The target was shikimate kinase from Actinomycetaceae, an enzyme that phosphorylates shikimate on the route to aromatic amino acids. Its site was formed mostly by helices and loops, mixing charged side chains, many of them arginines, with glycines and hydrophobic residues.

Target sequence: MTRKQIVLVGMPACGKSRVGRELAVALGLEHRDSDALIEESTGRKIPEIFSTDGEEYFRQLEEEVIERALAYPGVLSLGGGALTRKATRERLRDCFVVYIKAELPELLRRSQGSDRPLLAGDAQARLEELWEARKEYFPEVASLEVQTSSEPVTHVVEQILREIGEDDERDDSSQR

Starting sequence of the 66-residue helical minibinder: MSEAYFRNRARAFDRYLERKVRRARRQPDADVQAAELDDINDERELFNDLFPDGYRRFLRWRRRNQ

The predicted pose of the binder on its target:
Amino acid sequence: MTRKQIVLVGMPACGKSRVGRELAVALGLEHRDSDALIEESTGRKIPEIFSTDGEEYFRQLEEEVIERALAYPGVLSLGGGALTRKATRERLRDCFVVYIKAELPELLRRSQGSDRPLLAGDAQARLEELWEARKEYFPEVASLEVQTSSEPVTHVVEQILREIGEDDERDDSSQR
Amino acid sequence: MSEAYFRNRARAFDRYLERKVRRARRQPDADVQAAELDDINDERELFNDLFPDGYRRFLRWRRRNQ
Repeated sequence: MTRKQIVLVGMPACGKSRVGRELAVALGLEHRDSDALIEESTGRKIPEIFSTDGEEYFRQLEEEVIERALAYPGVLSLGGGALTRKATRERLRDCFVVYIKAELPELLRRSQGSDRPLLAGDAQARLEELWEARKEYFPEVASLEVQTSSEPVTHVVEQILREIGEDDERDDSSQR
Repeated sequence: MSEAYFRNRARAFDRYLERKVRRARRQPDADVQAAELDDINDERELFNDLFPDGYRRFLRWRRRNQ
């Protein structure tokens, strides 16, 4: 019996990369990122795609890339805006989806360091707008919610592994 | 301010991240290297989400000021 695809969702910079990498190692799986897959498949950087072809084109491309990625085993991290597409939310119904929560103040602190000289102006207002536009989609698709701001990543990964094991047991029982 | 300006900012950010990746790859401690690469991916993700909003705001401003 094939395991459900494991998908990580959340706001940008919520810790999907670190959690995804460590989780994939623990499971013996590959970790992939939808933004990286888009750039690999097109040979283009995401800002170029946006500025040349527009957002609707990018979201359609993103949706298609995610659909293809879900055909292969692994841990898949989705870009922060991926859930705005209803078709993507529908495809996640058959996946084990982990919503990685991070507090807006924490996301904002990560965005304001001197190491980010090229980020646009008022990051707080823009990040708040992104949150308001997306906040209800995360609970809609999530099988599990975890938080990285108050726990070491290793504890978060262990929590996810436990819940994956419990989900597998429940699915086997239901099939009987 | 032009569309070329936004493309040049995106290219500059990409070069900035490439420099950080090269620096991180030189870390001799594998755990430190992995953590630095994770942080760099967080920066990339944030930029990729915020760039469309900034670009849309620029296009609205341009229309009003033409």

The structures and binding effects described here were all computed, and none was measured. Each mutant was made from, and compared with, the best design so far, called the incumbent.

## Mutant 1: Y16N and E45Y

With Y16N and E45Y, binding was expected to fall sharply. Binder Tyr16 had hydrogen-bonded to the backbone of target Asp115, and binder Glu45 had formed a salt bridge with target Lys16. The mutant could not be placed reliably, so losing these contacts was only a plausible cause.

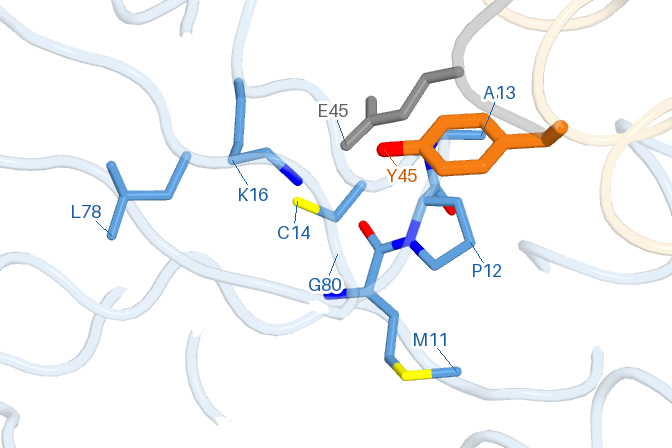
E45Y is overlaid on the incumbent's pose, with the old side chain gray, the new one orange and target residues, including Pro12 and Lys16, blue. Here and below, any dashes link polar atoms that lie close in one sampled model; some don't hold up in repeat predictions, and the text doesn't count them.

## Mutant 2: L17V and D49E

For L17V and D49E, the prediction was that binding roughly held. Binder position 17 made no lasting target contact either way. Binder Glu49 kept the aspartate's contacts with target Pro12 and Arg134 and, being longer, also reached the Gly80 backbone. The pair was not kept.

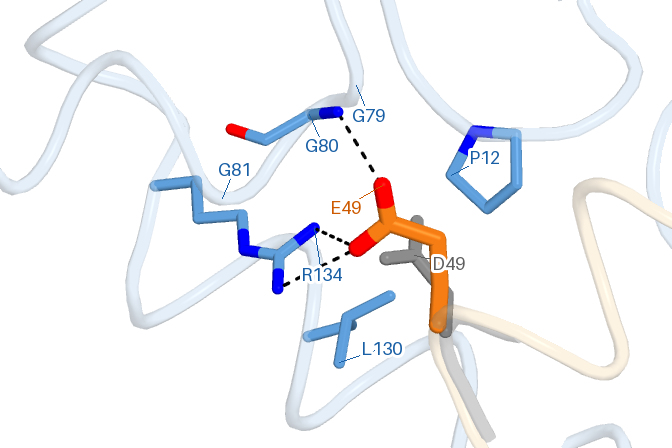
D49E is shown with target Pro12, Gly80 and Arg134.

## Mutant 3: D42H and E43L

Making D42H and E43L left the incumbent as much the better predicted binder. Binder Asp42 had rested against target Ala13, and binder Glu43 had paired with target Arg116. No dependable pose emerged, but removing two acids probably suited this basic region poorly.

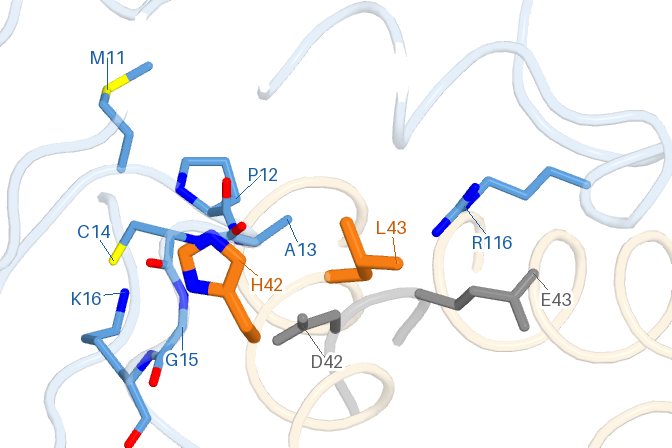
D42H and E43L are overlaid on the incumbent's pose near target Ala13, Lys16 and Arg116.

## Mutant 4: K20G and N48H

K20G and N48H produced far looser modelled binding, with no trustworthy pose. Binder Lys20 had only grazed target Asp115, while binder Asn48 had lain against target Ile46. Glycine may have destabilized the first helix, or histidine may have fitted badly.

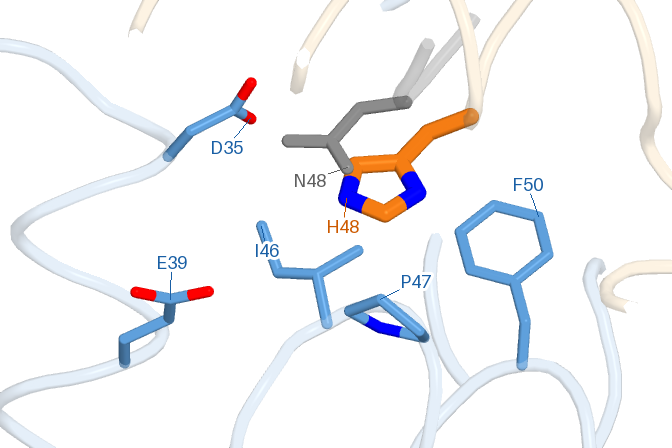
N48H is shown with target Asp35, Ile46 and Pro47.

## Mutant 5: A12I and R57Y

The model suggested that A12I and R57Y hindered recognition of the target. Binder Ala12 had brushed target Leu118, and binder Arg57 had formed a salt bridge with target Glu129. Tyrosine could not supply that charge, but with the pose uncertain, neither edit could be singled out.

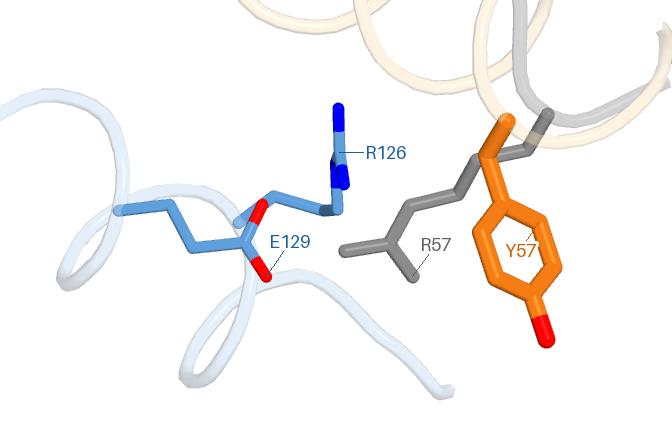
R57Y is shown with target Arg126 and Glu129.

## Mutant 6: R7L and L46Y

Once R7L and L46Y were made, binding was expected to decrease. Binder Leu7 settled against target Ser51. Binder Tyr46 retained the leucine's contacts with target Pro12, Ser111 and Leu119, reached Leu127 and hydrogen-bonded to Ser111. These added contacts did not explain the decline.

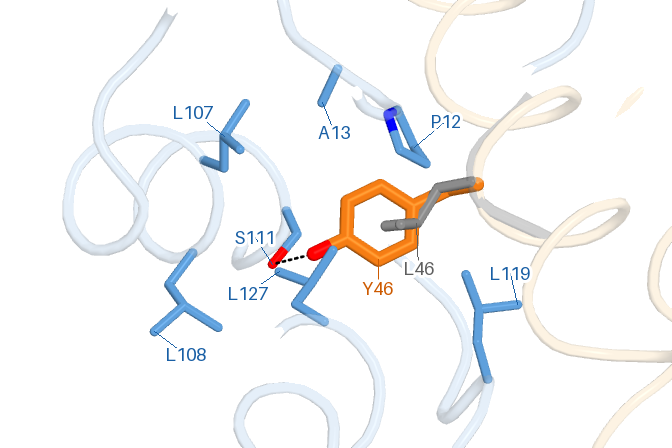
L46Y is shown with target Pro12, Ser111, Leu119 and Leu127.

## Mutant 7: A35L

For A35L, predicted binding stayed about the same. The binder's leucine leaned on target Arg18, which alanine had scarcely reached. Covering more of a flexible, charged side chain apparently offered little, and the edit was dropped.

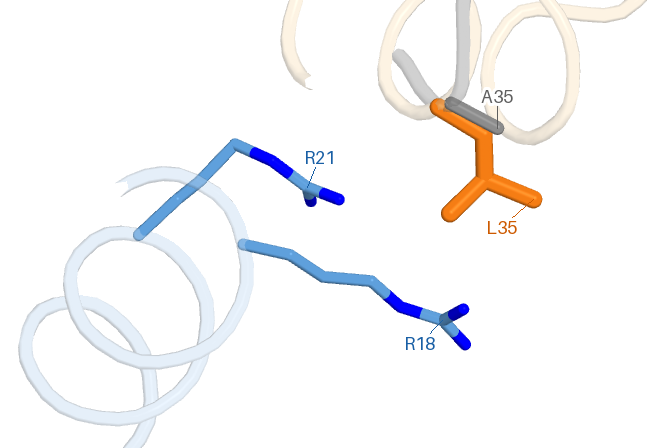
A35L is shown with target Arg18 and Arg21.

## Mutant 8: D38H and L50K

Introducing D38H and L50K left the incumbent far ahead in predicted binding. Binder Asp38 had formed salt bridges with target Arg18 and Arg21, and binder Leu50 had lain along target Arg126. The mutant's placement was unresolved, but both edits plausibly worsened the charge match with these arginines.

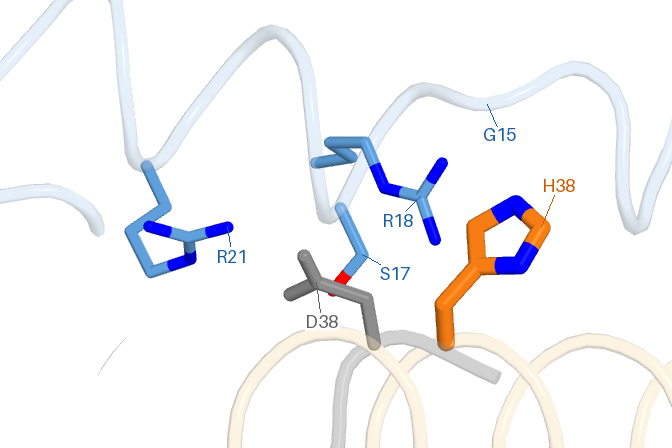
D38H is overlaid on the incumbent's pose near target Ser17, Arg18 and Arg21.

## Mutant 9: R9F and A12M

R9F and A12M gave weaker computed binding and no reliable pose. Binder Arg9 had hydrogen-bonded to the backbone of target Leu118, which a phenylalanine side chain cannot do. Methionine at binder position 12 may also have crowded that loop.

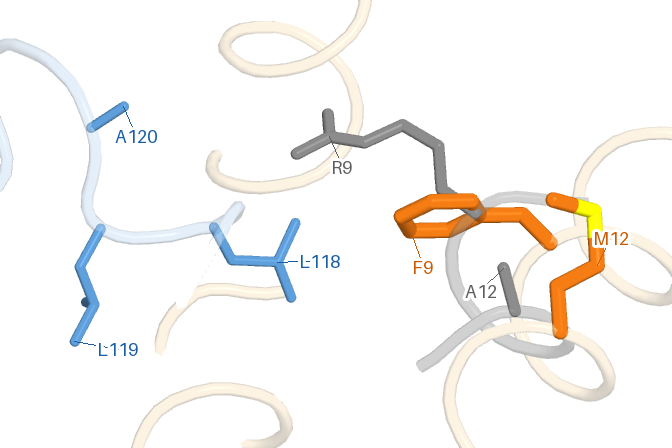
R9F and A12M are shown with target Leu118, Leu119 and Ala120.

## Mutant 10: E45D and F51D

Modelling suggested that E45D and F51D severely impaired recognition, leaving the pose in doubt. Shortening binder Glu45 may have strained its salt bridge to target Lys16. Replacing binder Phe51 also put a charge where a nonpolar ring had met target Pro47.

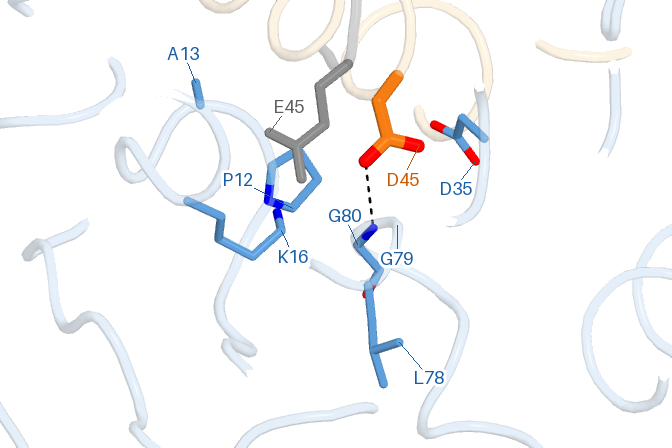
E45D is shown with target Pro12, Lys16 and Gly80.

## Mutant 11: F51W

With F51W, binding was expected to increase. Binder Trp51 still lay against target Pro47. Elsewhere, binder Asp38 and Asn48 gained hydrogen bonds to target Ser17 and Asp35, respectively, and binder Leu50 reached target Leu127. The larger ring may have seated the helix better. This mutant replaced the starting design as the incumbent.

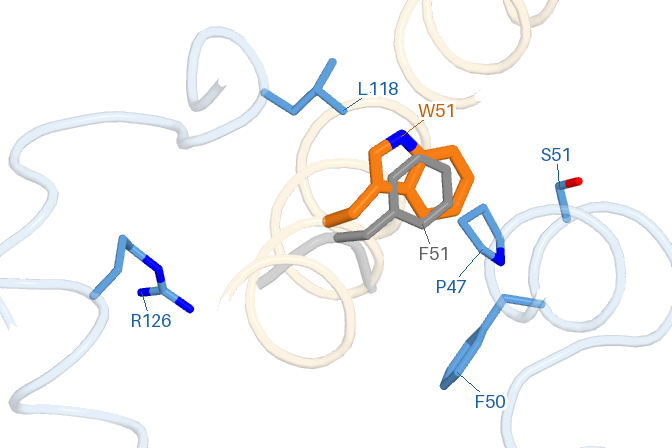
F51W is shown with target Pro47, Phe50 and Leu118.

## Mutant 12: D53L and R57E

For D53L and R57E, predicted binding improved. Binder position 53 traded a salt bridge with target Arg126 for packing against target Arg126, Glu129 and Leu130. In the incumbent, binder Arg57 had sat near that same arginine, whereas Glu57 touched it only lightly. Nonpolar contact, reduced repulsion or both could have helped, and both edits were carried forward.

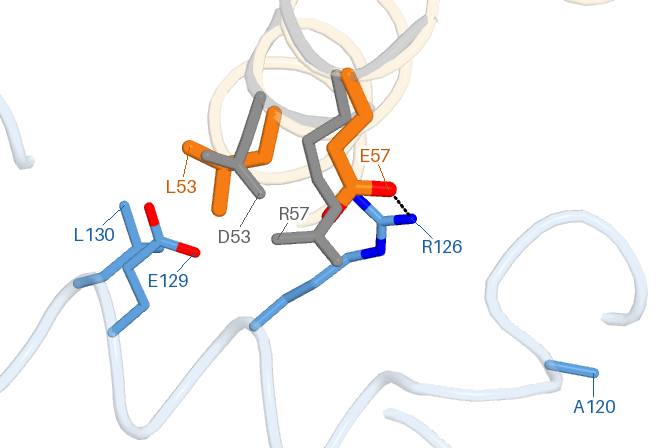
D53L and R57E are shown with target Arg126, Glu129 and Leu130.

## Mutant 13: G54W

Making G54W left the incumbent the better predicted binder. Where glycine had hardly met the target, the binder's tryptophan contacted target Leu118 and Leu119 and hydrogen-bonded to Asp122. Binder Glu45, however, lost its hydrogen bond to the backbone of target Ala13, so accommodating the ring may have shifted the helix.

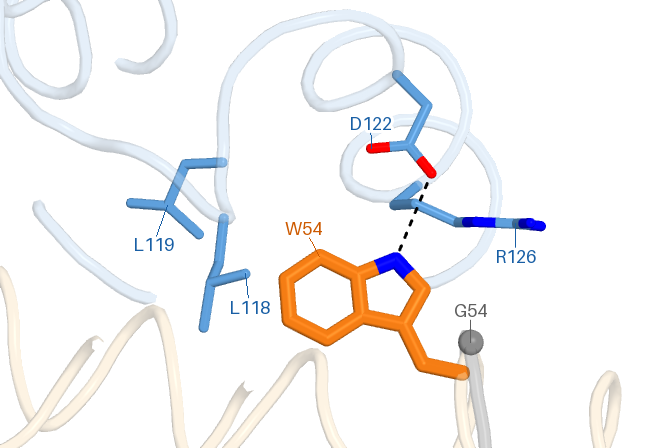
G54W is shown with target Leu118, Leu119 and Asp122.

## Mutant 14: A12P

A12P produced much looser modelled binding. The proline made no persistent target contact, and binder Asp38 and Asp49 lost their packing against target Ser17 and Leu130, respectively. Proline lacks the backbone amide hydrogen that a helix uses, so it probably distorted the binder's first helix.

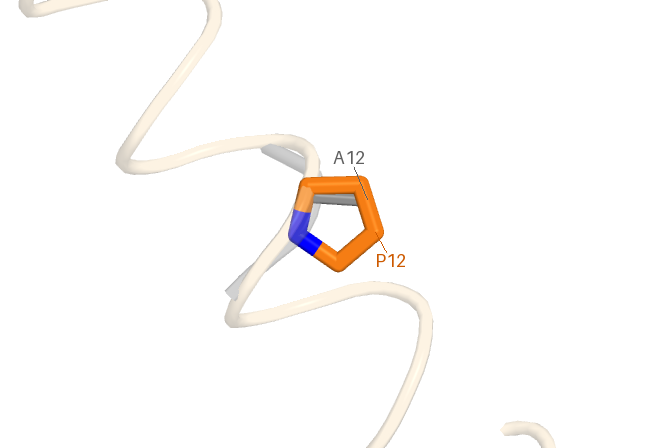
A12P is shown with no target residue close enough to draw.

## Mutant 15: N41S

The model suggested that N41S made little difference to recognition. Both side chains merely skimmed target Ser17. Elsewhere, binder Arg9 and Asp42 gained hydrogen bonds while binder Glu45 lost one, changes that may have balanced out. The incumbent stayed.

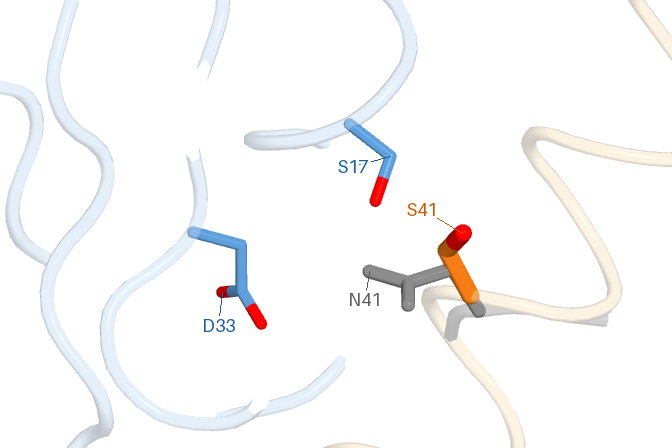
N41S is shown with target Ser17 and Asp33.

## Mutant 16: Y16D

With Y16D, binding was expected to stay about level, and the edit was not kept. Binder position 16 lost its hold on target Asp115, and binder Glu43 lost its salt bridge to target Arg116. These contacts thus seemed dispensable here, casting more suspicion on E45Y and D42H in the earlier pairs, though the substitutions and backgrounds differed.

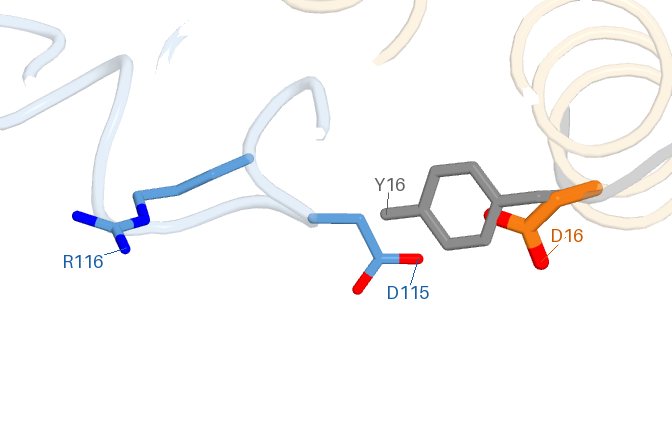
Y16D is shown with target Asp115 and Arg116.

## Mutant 17: D49E and P52M

For D49E and P52M, predicted binding improved, and both edits were kept. Binder Glu49 preserved the salt bridge to target Arg134 and added hydrogen bonds to the backbones of target Gly80 and Gly81. Binder Met52 reached target Ile46, Phe50 and Phe58, where proline had met only Phe50. Since D49E had brought no gain alongside L17V, methionine's fit to this hydrophobic patch seemed the likelier cause, although no mutant isolated it.

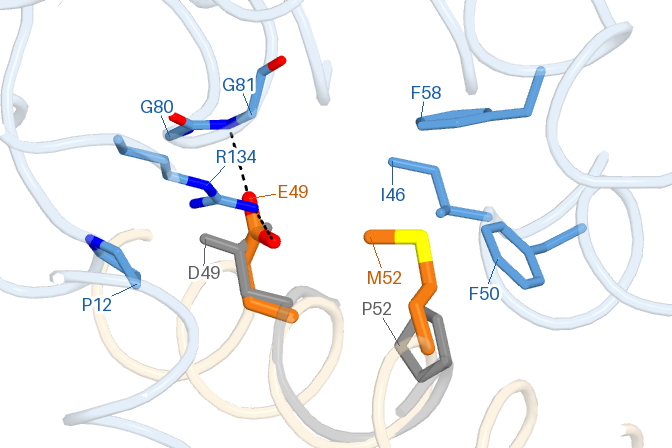
D49E and P52M are shown with target Ile46, Phe50, Phe58, Gly80, Gly81 and Arg134.

## What the predictions favored

The best design was mutant 17, which carried D49E, F51W, P52M, D53L and R57E and was predicted to bind far better than the start.

Final sequence: MSEAYFRNRARAFDRYLERKVRRARRQPDADVQAAELDDINDERELFNELWMLGYREFLRWRRRNQ

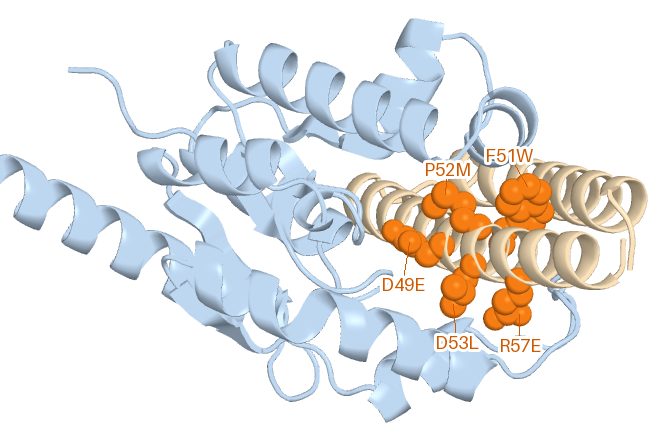
The final complex is shown with the target pale blue, the binder pale orange and the side chains that differ from the start as orange spheres.

The binder's second helix carried most of the confidently modelled interface. Along it, the predictions favored acids facing the target's basic groups and backbone: binder Asp38 at target Arg18 and Arg21, binder Asp42 at target Ser17, binder Glu45 at target Lys16, and either acid at binder position 49 for target Arg134. Further along, they favored nonpolar side chains: binder Leu50 and Leu53 against the target helix bearing Arg126, binder Trp51 on target Pro47, and binder Met52 among target Ile46, Phe50 and Phe58. Of these, only Trp51 was tested alone.

The predictions disfavored proline at binder position 12 and tryptophan at 54. Less certainly, because the edits came in pairs, they argued against bulkier side chains at binder positions 12 and 46, removing the binder's acids at 38, 42 and 45, and placing positive charge beside target Arg126.